Scientist: The target is an SseB protein N-terminal domain-containing protein from an unclassified Leucobacter.

Target sequence: MSDHDIMERLIGEAKAGRLELPELAAEFLGLSVALPSSTDPSEAGVTPVFVDIEGVPFMVVAASTEALRKTAALAGFAVTKRAGDIVSGIAPGLGLLVHTVHDTISFAPEILDDLRAGTSA

Starting nanobody, numbered sequentially: QVQLQESGGGLVQPGGSLRLSCAASGSISSFLNMGWYRQPPGKQREWVATIWIFGGTDYADSVKGRFAISRDNAKNTVYLQMNDLKPEDTAVYYCNAKLNLSESWGQGTQVTVSS

Predicted starting complex, target first:
Amino acid sequence: MSDHDIMERLIGEAKAGRLELPELAAEFLGLSVALPSSTDPSEAGVTPVFVDIEGVPFMVVAASTEALRKTAALAGFAVTKRAGDIVSGIAPGLGLLVHTVHDTISFAPEILDDLRAGTSA
Amino acid sequence: QVQLQESGGGLVQPGGSLRLSCAASGSISSFLNMGWYRQPPGKQREWVATIWIFGGTDYADSVKGRFAISRDNAKNTVYLQMNDLKPEDTAVYYCNAKLNLSESWGQGTQVTVSS
């Protein structure tokens, strides 16, 4: 089962009420994701794509390169990263929007704060 | 809780066009995606189209090239432009909007394609 298929299953379980959002987020840390970039990472580093949800910026990631194609108009490049590395590096006050081929889930800044605290402490 | 209301359904001849509207009771800019589903007579509800928060769109194979989903955030409305309609497109069409773990459905609008 690919990391993308694992992520789609986890989102489905959470929407069905069988998995809580913090538990989904903890499982997400172990997956690899594609991070879209509007700049070439080999030349100018990564420039992440953001969307605004009720005044809060959420960094966009895709669960696979196939899912990534749905954001191609926003970013022409991507890097593969472990989700845990993204969560560790994301600034406080930002959220994370995870996009699969068929689904999406968002992690509010508070959830990311809790994840970082749990993995650091 | 955001409420969704569909409109624009009706009776149309094969080859005709309709534009469905889905008005939301609040801002649609925070939904992770919105979409259209349909339930043909005697069949299960099936996915038709999705518009994602980042602007991307996806369509079921049966409607690609004929249907177009769009949104107008200022009007809190999502549209489904349906062109080259076929008898197989006859269904109740439902609007759907997804927040993170929750979703809202409209009550549906009937589209009938018949000569």

Colleague: Every structure and outcome here is a computed prediction, with no laboratory measurement behind it.

Scientist: Does K98R, in CDR3, favor complex formation?

Colleague: Yes, in the prediction, so it becomes the incumbent. Lysine only grazes target K15. Arginine packs against it, despite their like charges, forms a salt bridge with target D103 and hydrogen-bonds to the backbone of target T104. Its longer reach and broad charged tip probably allow this.

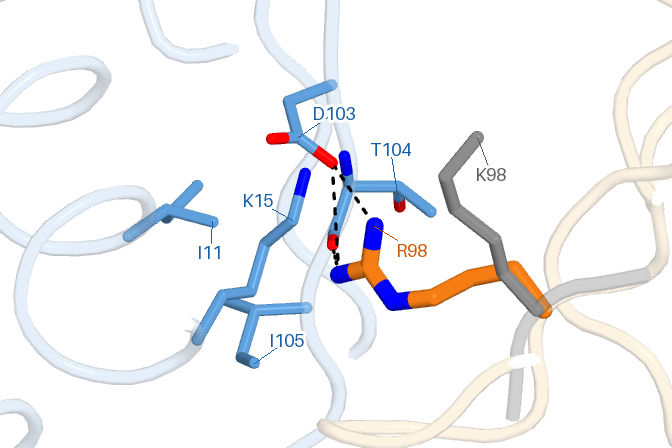
K98R near target K15, D103 and T104, with the old side chain gray, the new one orange and target residues blue. Only one of the repeated predictions is pictured each time, with dashes for its possible hydrogen bonds; the description keeps to bonds found in a majority of the models.

Scientist: Is the binder worse than the incumbent after L32I, in CDR1?

Colleague: Yes, predicted binding is far worse. Leucine rests on target strand residues L97, T104, I105 and S106. Isoleucine branches closer to the backbone and may fit differently, but the variant has no reliable placement to inspect.

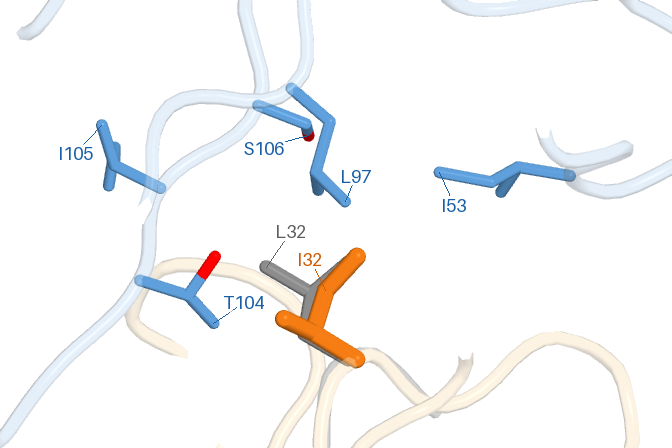
L32I overlaid on the earlier pose, near target L97, T104, I105 and S106.

Scientist: Does it bind better with F54L in CDR2 and N100S in CDR3?

Colleague: No, far worse in the prediction, with no convincing complex. Binder F54 covers target K70, T71, L74 and H99, while binder N100 hydrogen-bonds to target S106, backbone included. Serine may be too short for that, but either replacement could be responsible.

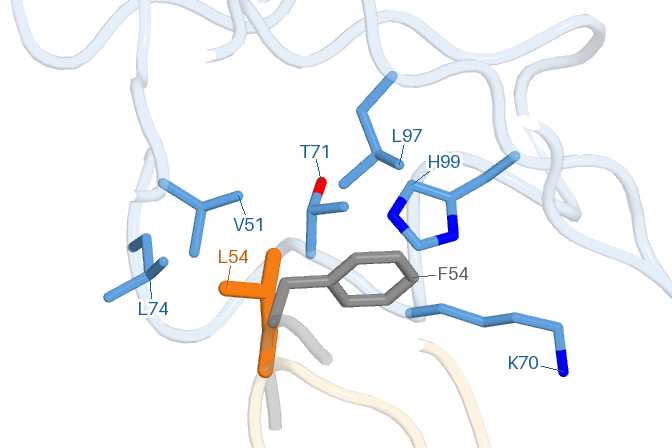
F54L near target K70, T71, L74 and H99.

Scientist: Do F54I and, in CDR3, L101F favor the complex?

Colleague: They are predicted to disfavor it. Binder I54 trades target K70 and H99 for V60 and A72, while F101 keeps leucine's partners, target A14, K15, L21 and I105. Binder R98 loses its backbone hydrogen bond, and L32 and N100 lose some packing, suggesting a wider shift.

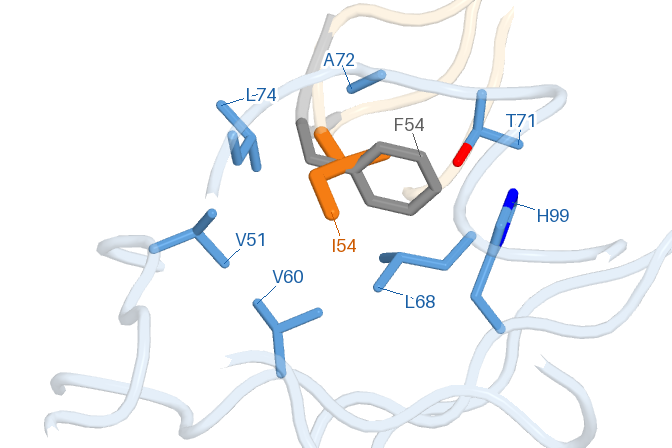
F54I near target V60, T71, A72 and L74.

Scientist: Is it a worse binder after W52F, in CDR2?

Colleague: Yes, far worse as modelled. Tryptophan lies against target K70, H102, D103 and T104. The smaller ring may leave a gap here, though the variant's pose is too uncertain to tell.

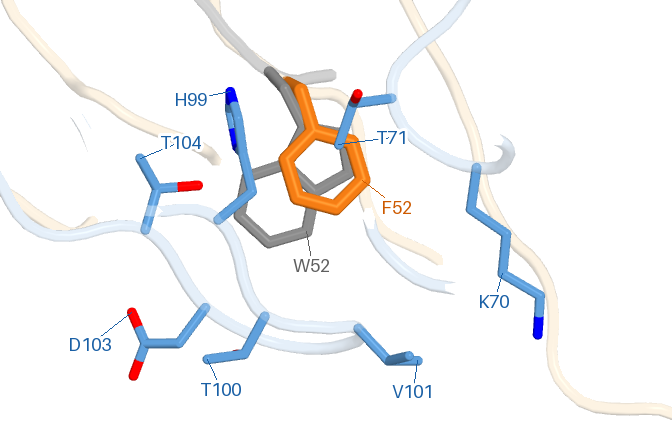
W52F near target K70, D103 and T104.

Scientist: Does it bind better with W52F and F54L together?

Colleague: Yes, predicted binding improves, and both are kept. Binder F52 holds target H102, D103 and T104 and exchanges K70 for T71. Binder L54 moves onto hydrophobic target V51, V60 and A72, and binder D58 gains a hydrogen bond to target H102. Since W52F alone loses, the two side chains probably settle into place together.

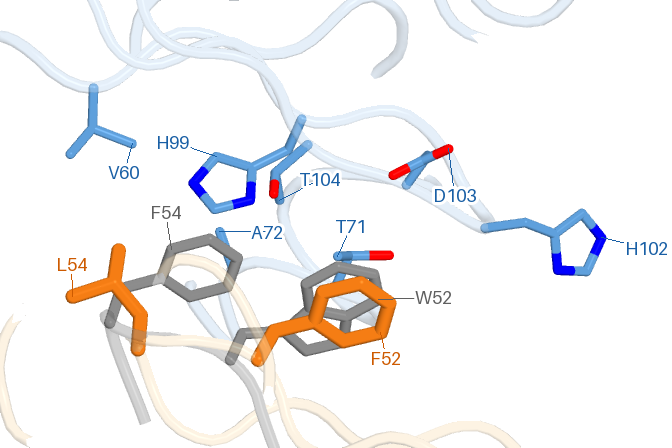
W52F and F54L near target V60, A72, H102, D103 and T104.

Scientist: Does R98W favor complex formation?

Colleague: It strongly disfavors it in the prediction. Tryptophan packs against target K15 but gives up the salt bridge to D103 and the hydrogen bonds to T104. Bulk apparently cannot replace those polar links.

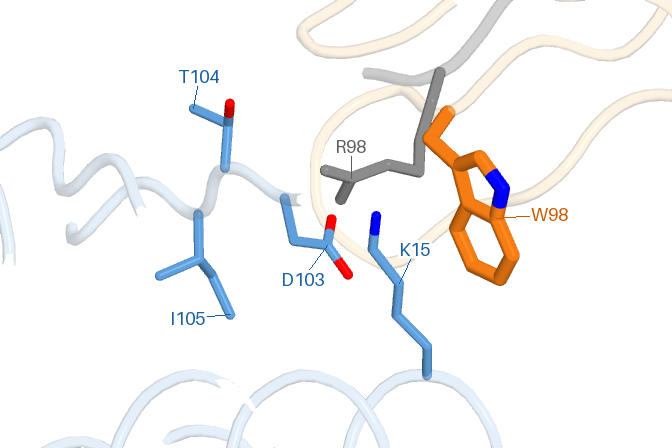
R98W near target K15, D103 and T104.

Scientist: Is the binder worse after L99K, in CDR3?

Colleague: No, it is expected to bind better, and takes over as incumbent. Leucine merely brushes target I53 and E54. Lysine forms a salt bridge with that glutamate, which plausibly explains the gain.

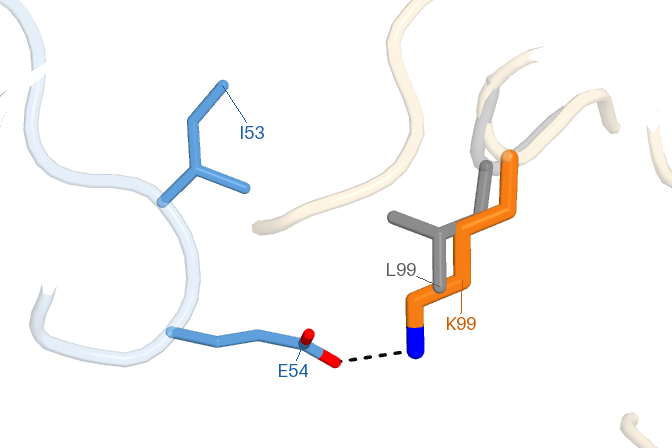
L99K near target I53 and E54.

Scientist: Does it bind better with S30G, in CDR1, and K99L?

Colleague: No, the prediction is worse. Binder S30's packing and K99's salt bridge, both with target E54, disappear, and binder F52 slips off target T104. Undoing the previous gain may be explanation enough, so glycine's share is unclear.

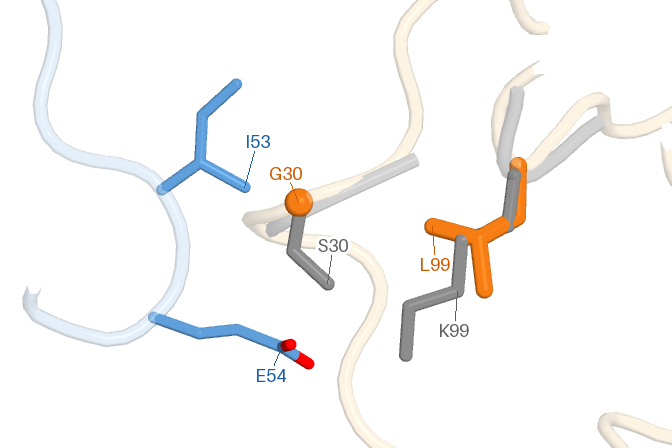
S30G and K99L near target I53 and E54.

Scientist: Do D58S, in CDR2, and R98P favor the complex?

Colleague: They are predicted to disfavor it strongly, leaving no dependable pose. Binder D58 hydrogen-bonds to target H102, which serine may not reach. Proline cannot supply arginine's links to target D103 and T104, and it constrains the backbone.

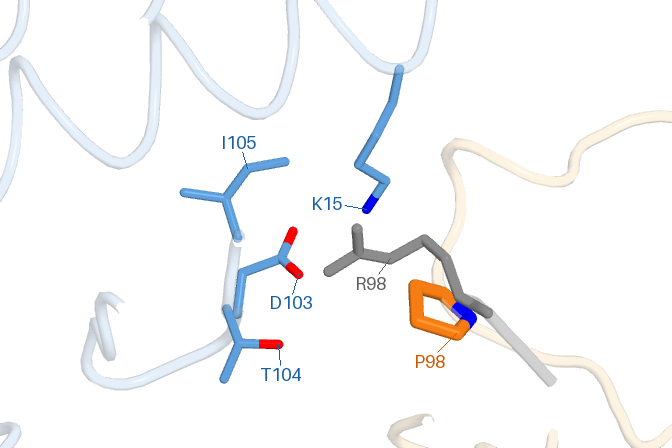
R98P overlaid on the earlier pose, near target K15, D103 and T104.

Scientist: Is it a worse binder after F52T and G56Q, both in CDR2?

Colleague: Yes, far worse by prediction. Binder F52 spans target T71, H99 and H102 through T104, whereas threonine reaches only H99. Glutamine adds packing on target K70 and T71, which glycine hardly meets, but apparently cannot compensate.

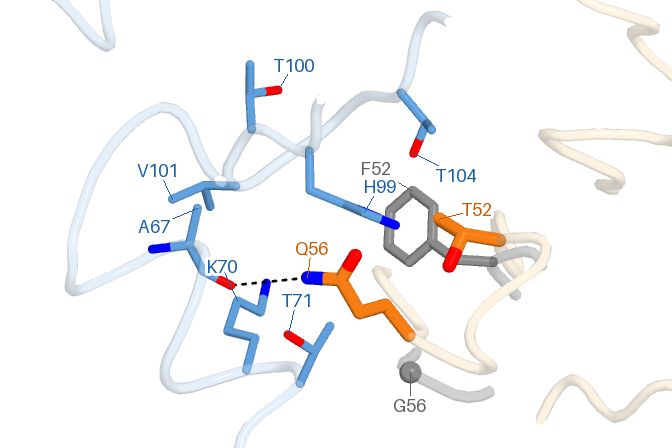
F52T and G56Q near target K70, T71, H99 and T104.

Scientist: Does it bind better with F52Y and N100F?

Colleague: No, computed binding is far worse, and the placement is unreliable. Tyrosine adds a hydroxyl to a well-packed ring, while phenylalanine cannot make asparagine's side-chain hydrogen bonds to target S106. Either could hurt.

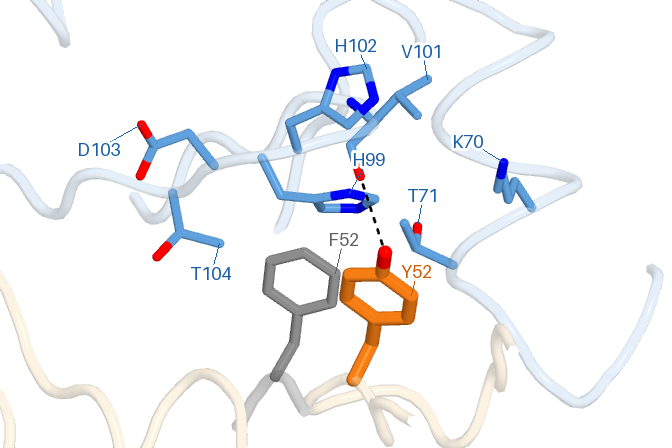
F52Y near target H99, H102, D103 and T104.

Scientist: Do S30Y and N100F favor complex formation?

Colleague: They strongly disfavor it as modelled, again without a trustworthy pose. Tyrosine could crowd target E54, where serine sits. The recurrence of N100F casts suspicion on it, though it never appears alone.

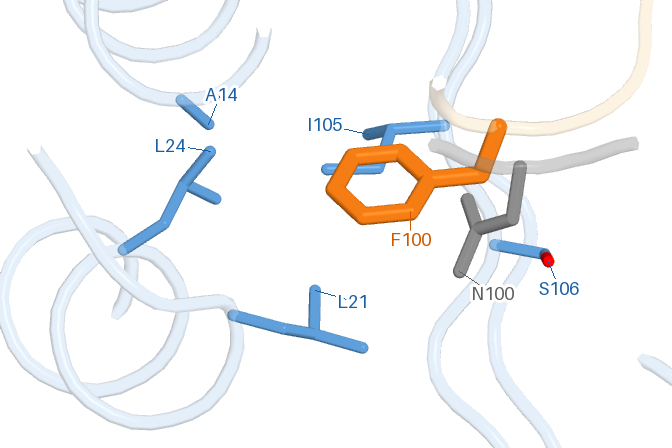
N100F near target L21, I105 and S106.

Scientist: Is the binder worse after L32I and N33A, both in CDR1?

Colleague: No, it is predicted to bind better, and both carry forward. Binder I32 keeps target L97, T104 and I105 but leaves S106, and alanine gives up asparagine's hydrogen bonds to target D103 and T104. These losses don't explain the gain. L32I loses on an earlier background, so N33A or the intervening replacements may accommodate it.

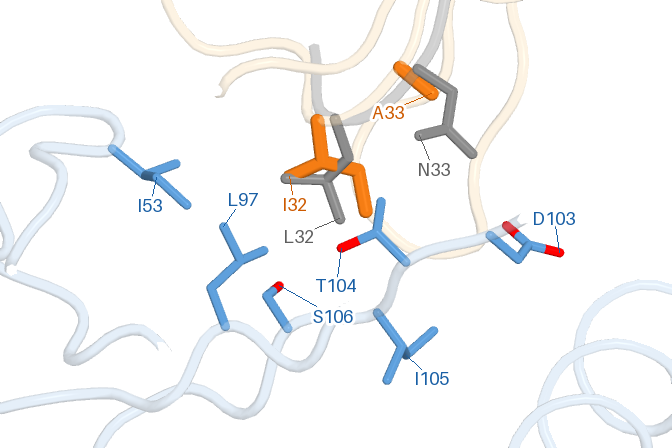
L32I and N33A near target L97, D103, T104 and I105.

Scientist: Does it bind better with F52V?

Colleague: No, far worse in the prediction. Valine retains target H99 but loses H102, D103 and T104. With nothing else replaced, this suggests that a greasy side chain also needs enough size here.

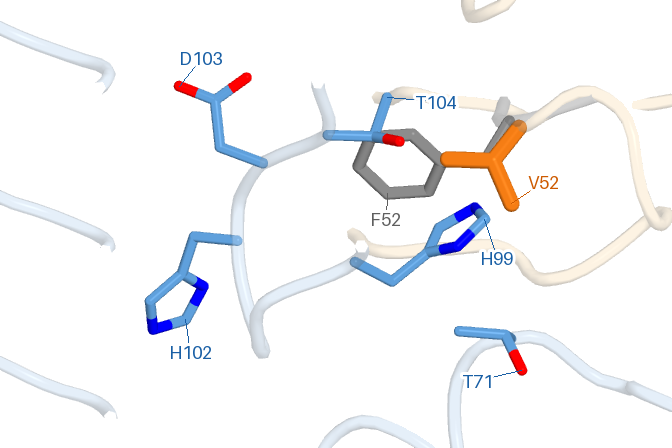
F52V near target H99, H102, D103 and T104.

Scientist: Do F52P and N100L favor the complex?

Colleague: They are predicted to disfavor it heavily, and no credible pose emerges. Proline lacks phenylalanine's reach. Leucine resembles asparagine in size but has no amide to offer target S106.

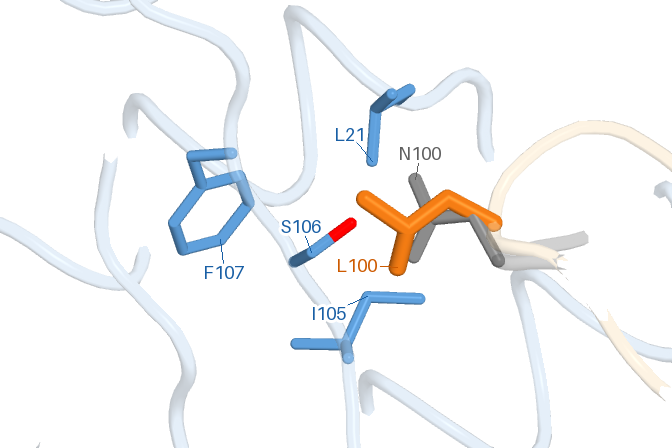
N100L overlaid on the earlier pose, near target I105 and S106.

Scientist: Is it a worse binder after R98H?

Colleague: Yes, predicted binding is worse. Histidine only skims target K15 and loses the links to D103 and T104. Being shorter and mostly uncharged, it seems a poor stand-in for arginine.

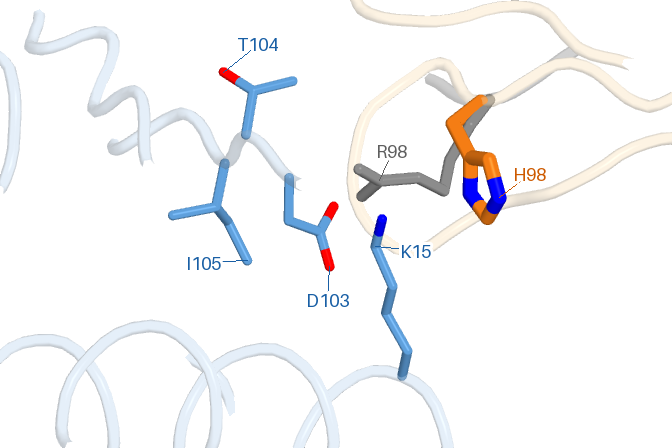
R98H near target K15, D103 and T104.

Scientist: Does it bind better with F52H and, also in CDR2, I53F?

Colleague: No, far worse as computed, with an uncertain pose. Histidine makes binder position 52 smaller and more polar. Binder I53 nestles against target V51 and I53, where a ring may not fit. The two effects can't be separated.

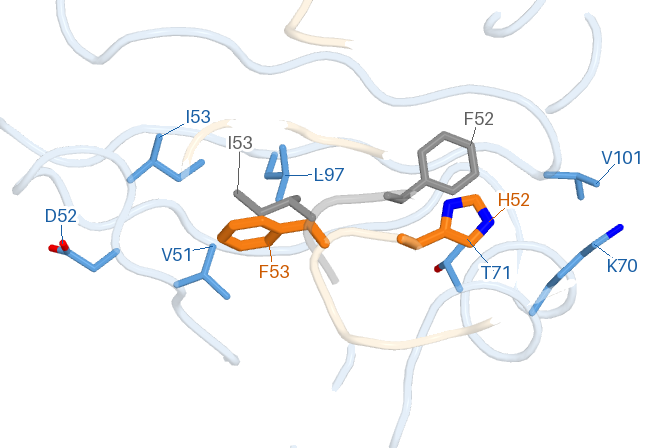
F52H and I53F near target V51, I53 and T71.

Scientist: Do F52M and L101I favor complex formation?

Colleague: They disfavor it in the prediction. Methionine keeps all of phenylalanine's partners, but binder I101 retains only target A14, losing K15, L21 and I105. That makes isoleucine the likelier cause, although binder I53 also shifts from target V51 to L97.

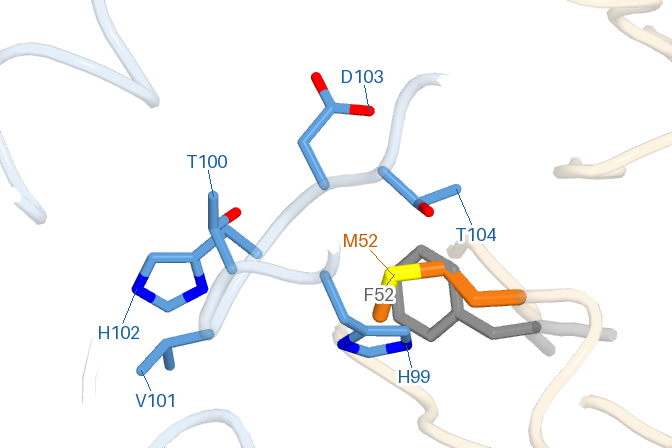
F52M near target H99, H102, D103 and T104.

Scientist: Which design is best overall?

Colleague: The one carrying L32I, N33A, W52F, F54L, K98R and L99K. It is predicted to bind far better than the start, with a confidently modelled interface.

Final sequence: QVQLQESGGGLVQPGGSLRLSCAASGSISSFIAMGWYRQPPGKQREWVATIFILGGTDYADSVKGRFAISRDNAKNTVYLQMNDLKPEDTAVYYCNARKNLSESWGQGTQVTVSS

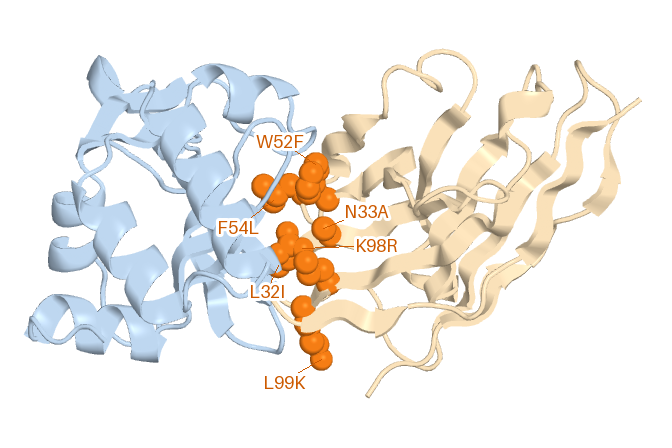
The final complex, with the target pale blue, the binder pale orange and side chains that differ from the start as orange spheres.

Scientist: What does this target want from a binder?

Colleague: The predictions favor both packing and polar links along target H102 to S106. Binder F52 covers H102 through T104, D58 hydrogen-bonds to H102, R98 engages D103 and the T104 backbone, and N100 hydrogen-bonds to S106. Binder K99 pairs with target E54, beside binder S30.

Around these, they favor aliphatic side chains: binder I32 on target L97 and I105, binder I53 and L54 around target V51, and binder L101 on target A14, L21 and I105.

They argue against small residues at binder position 52 and against giving up R98 or K99. Variants replacing N100 or L101 also lose, though always with a second replacement. Keep F52 with L54, and I32 with A33, since W52F and L32I come out ahead only in combination.